How can a small protein grip the edge of a β-strand? Backbone groups there need hydrogen-bond partners at the right spacing, while neighbouring side chains must fit a mixture of greasy and polar surfaces. That is the problem for a 66-residue minibinder against TsaE, a tRNA threonylcarbamoyladenosine biosynthesis protein. All structures and binding effects here are computed predictions; nothing has been measured.

Target: MVHSPDVTAVFSLPDEAATQLLGETLAPLLQPGLVIFLEGDLGAGKTTLSRAMIRALGHRGSVKSPTYSLVEVYVISSLYLYHFDFYRFESPEEFFDAGFDEYFNDSAICLVEWPERAQGCLPPPDLRLRLHHAGLGRILEAVADTPQGQACLNALIPAMGADNSSDTPAPR

Starting binder: QIFYVLIIKNPENLSDEELEKLIKKLDEKEEEFKKSPNKEIYEVLKEIIEKQKKKIREILEKRKKQ

Predicted starting complex, target first:
Amino acid sequence: MVHSPDVTAVFSLPDEAATQLLGETLAPLLQPGLVIFLEGDLGAGKTTLSRAMIRALGHRGSVKSPTYSLVEVYVISSLYLYHFDFYRFESPEEFFDAGFDEYFNDSAICLVEWPERAQGCLPPPDLRLRLHHAGLGRILEAVADTPQGQACLNALIPAMGADNSSDTPAPR
Amino acid sequence: QIFYVLIIKNPENLSDEELEKLIKKLDEKEEEFKKSPNKEIYEVLKEIIEKQKKKIREILEKRKKQ
């Protein structure tokens, strides 16, 4: 048995294209059953990241914001993806009356924006993606909270550095 | 260009040899980030790296006193 220390990965995202690239890179690494929290202030890039992941998984239509509906559902081949946005969320009763607890299951991926607004209603996440402003760019902290989340993060790290760790910054 | 750094969650669980290797790797990352054209990102990443190095040094110093 091999064990490695658990890590938090901190990525620099100099522009919106970098945020999109991270989402596109992460999407094929997601497994059914993952719960992913997207954290950060307004304008930090949570929706950009969510949209990039949904499109990279194969969704070709518009990606509608779930801010008012609380959830948007995507069926991509046999994969269910639930995209939550709890920014406007006010009532735990609404969560359970709508059956949102059933959306968190082993067959689905859940992307959750503004999870702190629904604290107490949500299961623990596998992975937290925390976006922070850094001038014109962003910093993304990827924190794994479960072995499944850590496995996903461990796969993401080399995929983001696909040009070998010994490579120069500018392959020509 | 996307730079990244790995932060060990529980460095107190690493051996002295592993901690020393981690400091060297963090030094290499800091030099890599210095090449970034975005100074605000570089400064944030540098602060994160220096914080981890400080934590590692404190662990090593505590172990010397035992």

The binder's strand pairs with target Asp6, Thr8, Val10 and Ser12, and its second helix rests against target Ile139. Each mutant is built on and compared with the template, the best design so far. Substituted residues belong to the binder, and their contact partners to the target.

What do Phe3His, Val5Asn and Ile8Val do to a strand whose original residues meet Ser12, Val10 and Pro5, respectively?

Prediction: A large loss, with no reliable binding pose. Asparagine suits strands less well than valine and may weaken the pairing.

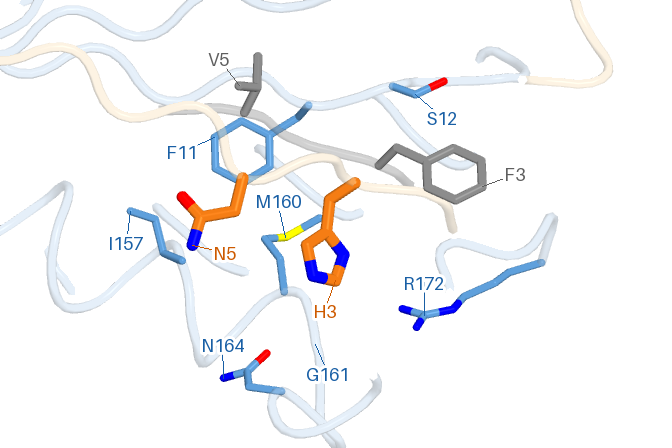
Phe3His and Val5Asn near target Phe11 and Ser12, with old side chains gray, new ones orange and target residues blue. Each close-up shows one of several predicted models, with close polar atoms joined by dashes; the description keeps to bonds found in a majority of the models.

How about Gln1Trp, Leu6Phe and Leu14Asp, where Gln1 grazes Pro14, Leu6 contacts Ala9 and Ile157, and Leu14 touches Pro5?

Prediction: The modelled interface deteriorates. The binder shifts, Phe6 pairs with Val10, and Asp14 has no lasting partner. The ring may fit poorly where leucine sat.

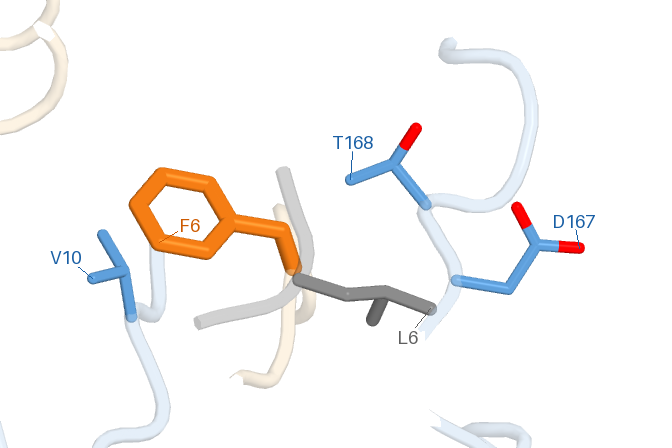
Leu6Phe with target Val10, Asp167 and Thr168.

What follows from Gln1Ser, Ile2Tyr and Ile41Asp? Ile2 nestles among Phe11, Leu13, Ala18, Leu21 and Met160, while Ile41 covers Ser12, Pro14 and Ile139.

Prediction: Predicted affinity decreases sharply. Tyr2 loses Phe11 and Leu13, and Asp41 hydrogen-bonds to Ser12 but leaves Pro14. Poorer hydrophobic packing is a likely cause.

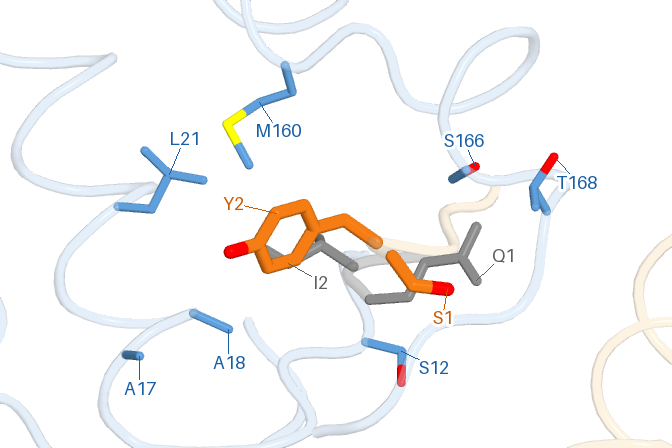
Ile2Tyr and Gln1Ser near target Ala18, Leu21 and Met160.

What happens with Phe3Tyr, Lys9Arg and Glu40Asp? Phe3 pairs with Ser12, Lys9 meets Asp6, Val7 and Ala144, and Glu40 touches Ala134 and Gly135.

Prediction: Predicted binding is improved, and this becomes the template. All three positions keep their partners, and Arg9 sits near the target's like-charged Arg128, so the contacts do not explain the gain.

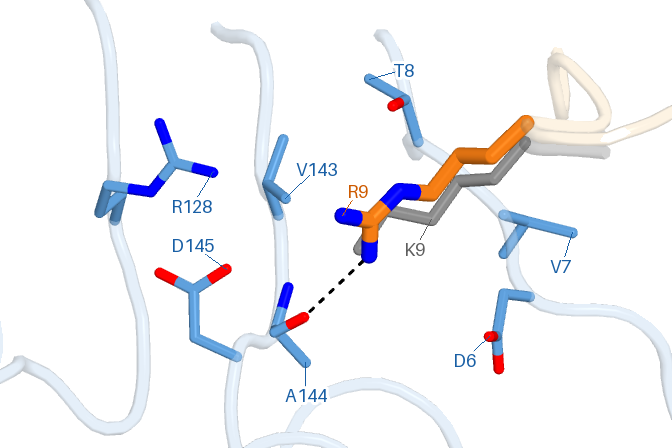
Lys9Arg with target Asp6, Arg128 and Ala144.

What about Tyr3Met, Ile7His, Ile8Val and Val44Asn, at positions touching Ser12, Thr8, Pro5 and Ile139, respectively?

Prediction: This is expected to be a much weaker binder, with no dependable pose. Added polarity on strand and helix may undermine their packing.

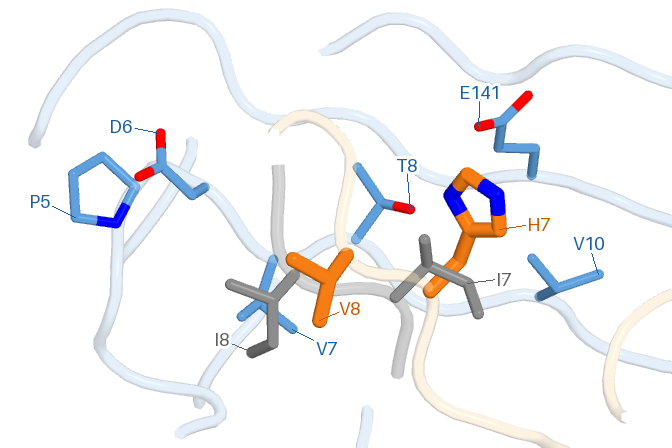
Ile7His and Ile8Val beside target Pro5 and Thr8.

And Gln1Glu, Leu6Lys and Ile7Phe? Gln1 is peripheral, Leu6 lies against Val7, Ala9 and Ile157, and Ile7 pairs with Thr8.

Prediction: A large predicted loss follows. Phe7 adds contact with Val10, but Lys6 retains only Ile157, suggesting that a charge suits this nonpolar patch poorly.

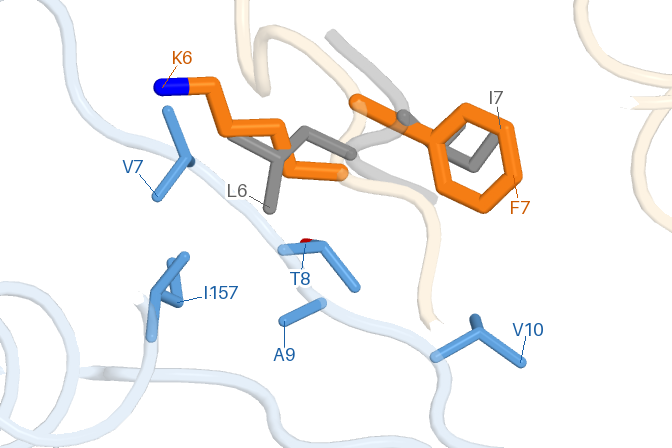
Leu6Lys and Ile7Phe with target Ala9, Val10 and Ile157.

How do Tyr4Asp, Ile7His and Asn38Ile fare? Tyr4 leans on Phe11 and Ile157, Ile7 pairs with Thr8, and Asn38 skims Pro14, Ala134 and Gly137.

Prediction: Predicted binding is greatly reduced, and the binder's placement becomes uncertain. A short, charged aspartate probably cannot replace the ring's packing, though the other substitutions may contribute.

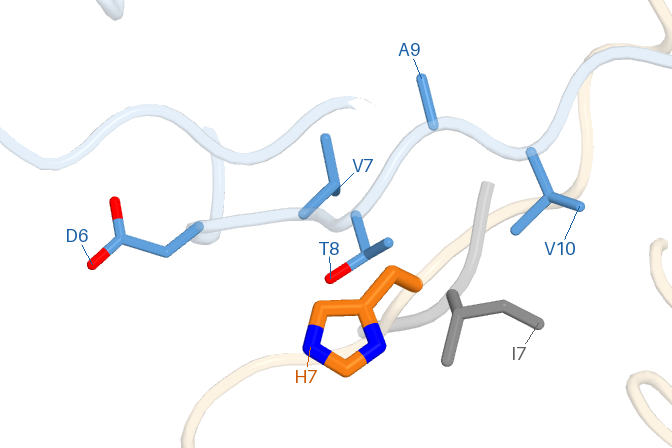
Ile7His overlaid on the template's pose, near target Thr8 and Val10.

What of Tyr3Phe, Val5Ala, Ile7Leu and Val44Pro? The three strand residues pair with Ser12, Val10 and Thr8, and Val44 touches Ile139.

Prediction: The modelled interface deteriorates badly. Backbone pairing survives, but Ala5 loses valine's packing against Val10. Pro44 still reaches Ile139, yet may distort its helix.

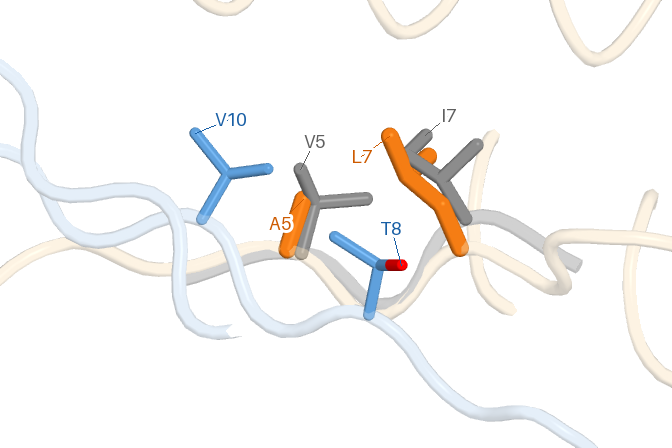
Ile7Leu and Val5Ala opposite target Thr8 and Val10.

What do Gln1Ala, Arg9Tyr and Asn38Phe change? Arg9 hydrogen-bonds to Asp6 and Ala144, whereas the other two only brush the target.

Prediction: Predicted affinity decreases steeply. Tyr9 touches only Val7, Phe38 meets Pro14, and the strand slips so that binder Tyr4 pairs with Ser12. Arginine's hydrogen bonds may help set the alignment.

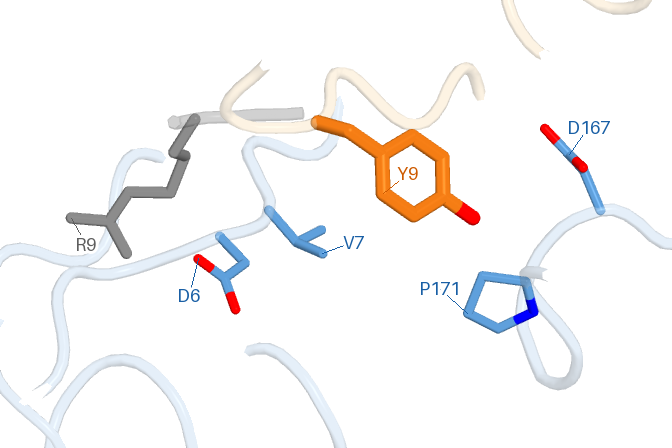
Arg9Tyr with target Asp6 and Val7.

How about Tyr4Lys, Asn13Lys and Glu30Ile? Of the original residues, only Tyr4 has steady partners, Phe11 and Ile157.

Prediction: The modelled interface improves, and all three substitutions carry forward. Lys4 keeps Phe11 and hydrogen-bonds to the backbones of Ile157 and Met160, while positions 13 and 30 stay out of contact. Lysine's greasy stem and polar tip plausibly suit this spot, although its effect is not isolated.

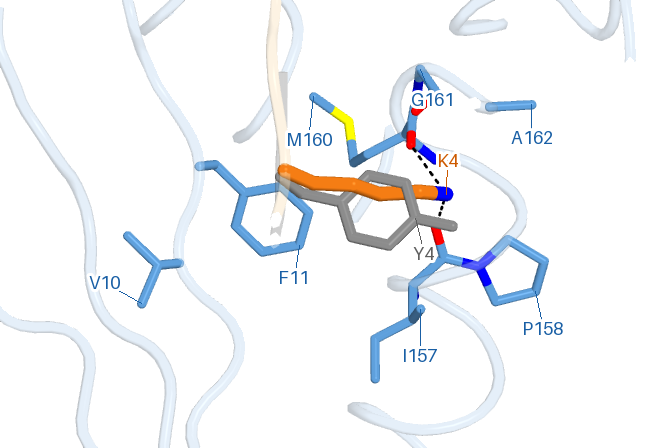
Tyr4Lys with target Phe11, Ile157 and Met160.

What comes of Ile8Pro, Ile41Met and Lys64Ala? In this template Ile8 grazes Asp6 and Val7, Ile41 contacts Ser12 and Pro14, and Lys64 has no steady partner.

Prediction: The mutant is expected to bind far more weakly. Met41 touches more of the target, but binder Val5 loses its packing on Val10. Proline may disturb the strand's geometry.

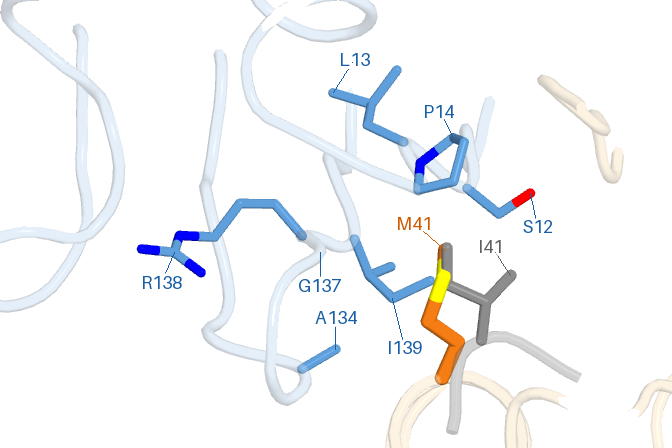
Ile41Met among target Ser12, Pro14 and Ile139.

Where do Ile2Lys, Lys4Arg, Glu32Asp and Asp40Asn lead? Ile2 contacts Ala18 and Met160, Lys4 bonds to Ile157 and Met160, Asp40 touches Ala134 and Gly135, and Glu32 lacks a partner.

Prediction: To a large predicted loss. Lys2 disengages, and the strand shifts so that Arg4 pairs with Ser12 and binder Tyr3 covers Ala18, Leu21 and Met160. That hydrophobic patch seems to reject the charge.

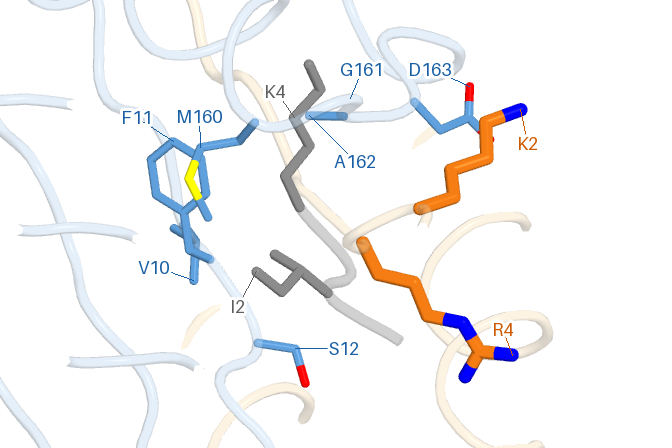
Lys4Arg and Ile2Lys near target Phe11, Ser12 and Met160.

How does the binder respond to Arg9Gly, Val44Ala and Leu45Lys? Arg9 hydrogen-bonds to Asp6 and Ala144 and forms a salt bridge with Asp145, while Val44 and Leu45 rest on Ile139 from the second helix.

Prediction: The modelled interface deteriorates severely, and no convincing pose emerges. Glycine has no side chain to bridge to Asp145, and a smaller residue beside a charged one probably covers Ile139 poorly.

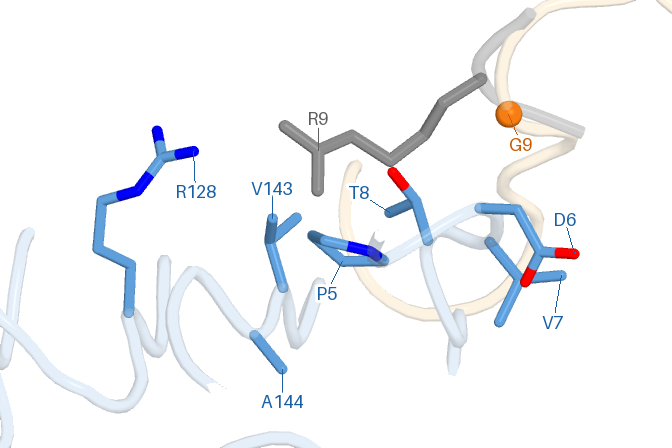
Arg9Gly overlaid on the template's pose, near target Asp6, Val143 and Ala144.

What if Lys4Arg comes with Asp40Glu and Ile41Phe? Lys4 lies on Phe11, Asp40 on Ala134 and Gly135, and Ile41 on Ser12 and Pro14.

Prediction: Predicted binding is strongly reduced. Arg4 and Phe41 both add contacts, while Glu40 leaves Gly135 and binder Arg9 loses the template's salt bridge to Asp145. The contacts give no clear reason for so large a drop.

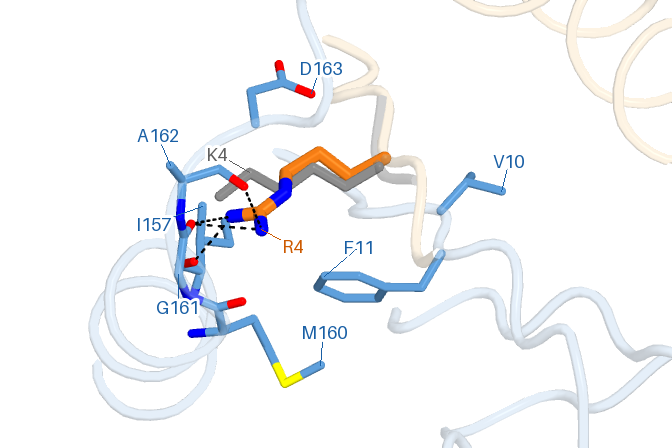
Lys4Arg with target Phe11, Ile157 and Asp163.

What is the effect of Tyr3Phe, Arg9Phe and Glu32Ser? Tyr3 pairs with Ser12, Arg9 bonds to Asp6, Ala144 and Asp145, and Glu32 is off the interface.

Prediction: Predicted affinity decreases. The pose moves, and Phe9 contacts Val7, Ile157 and the target's tail. This packing probably cannot replace arginine's polar bonds.

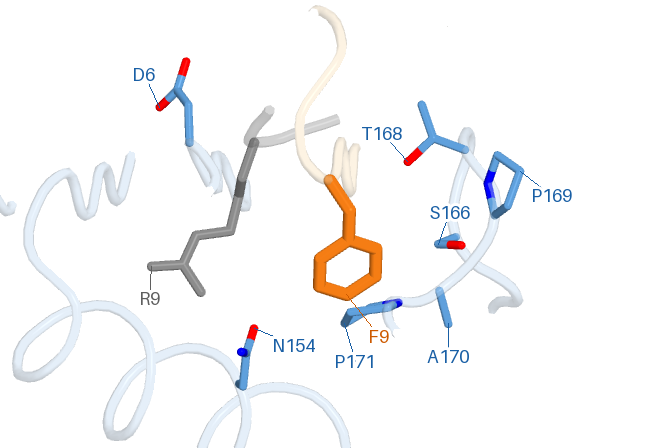
Arg9Phe near target Ser166, Thr168 and Pro171.

And Tyr3Phe alongside Glu32Ile, Pro37Leu and Leu45Met? Tyr3 meets Ser12 and Leu45 touches Ile139, while the others lack steady contacts.

Prediction: A predicted gain makes this the template. Phe3 keeps Ser12 and adds Ala162, Leu37 grazes Ser12, and Met45 spans Val10 and Ile139. Methionine's flexible reach may help, but no single substitution can take the credit.

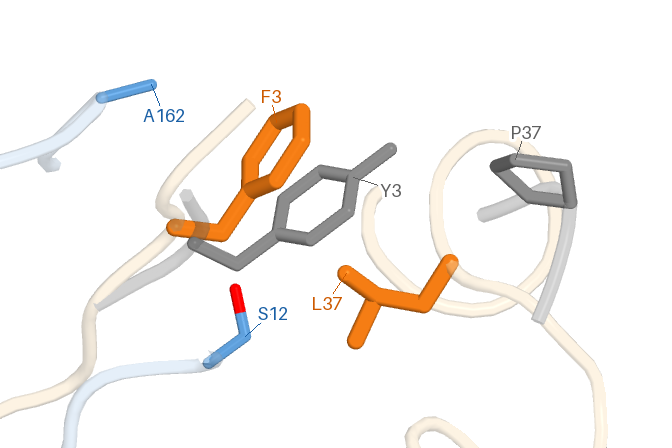
Tyr3Phe and Pro37Leu with target Ser12 and Ala162.

What do Ile2Val, Phe3Leu, Arg9Lys and Lys29Gln bring? Ile2 sits among Phe11, Leu13, Ala18 and Met160, Phe3 meets Ser12 and Ala162, Arg9 bridges to Asp145, and Lys29 touches Asn164 from the first helix.

Prediction: The mutant is expected to be a far weaker binder and cannot be placed reliably. Smaller side chains at positions 2 and 3 may loosen the packing, and lysine may not reproduce all of arginine's interactions.

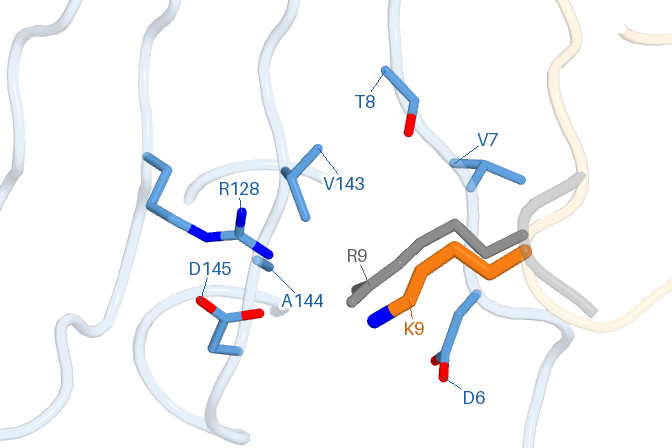
Arg9Lys overlaid on the template's pose, near target Asp6, Ala144 and Asp145.

The best design overall is the template that gained Tyr3Phe, Glu32Ile, Pro37Leu and Leu45Met, and it is expected to be a much stronger binder than the start. Position 3 is back to phenylalanine, leaving Tyr4Lys, Lys9Arg, Asn13Lys, Glu30Ile, Glu32Ile, Pro37Leu, Glu40Asp and Leu45Met as the net substitutions.

Final binder: QIFKVLIIRNPEKLSDEELEKLIKKLDEKIEIFKKSLNKDIYEVMKEIIEKQKKKIREILEKRKKQ

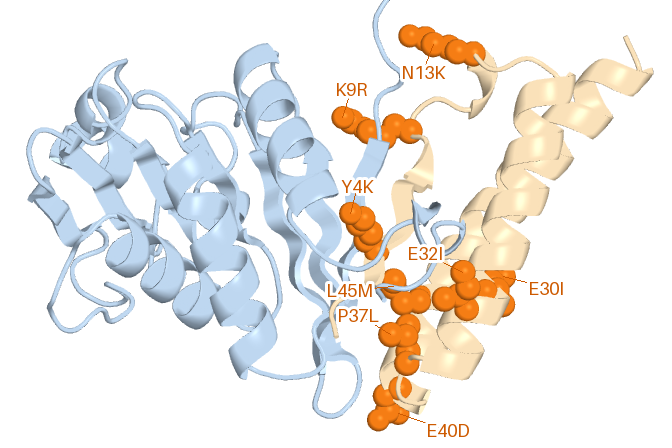
The whole final complex, with the target pale blue, the binder pale orange and side chains that differ from the start as orange spheres.

What does this target want from a binder? Every mutant combines several substitutions, so preferences at single positions are inferences. The predictions favor a strand held in register, with binder positions 3, 5, 7 and 9 pairing with target Ser12, Val10, Thr8 and Asp6. Along it, they favor isoleucine at 2 for the hydrophobic patch around target Ala18 and Met160, an aromatic ring at 3, and branched nonpolar residues from 5 to 8. Two long, basic side chains add polar bonds: binder Lys4 crosses Phe11 to reach the backbones of Ile157 and Met160, and binder Arg9 reaches Ala144 and Asp145. On the second helix, Ile41, Val44 and Met45 supply a nonpolar face for target Ile139.

The predictions disfavor charges at binder positions 2, 6, 41 and 45, aromatic rings or glycine at 9, and proline within the strand or the contacting helix. Extra contact alone is a poor guide: arginine at 4 and larger residues at 41 can touch more of the target, yet appear only in mutants with reduced predicted binding.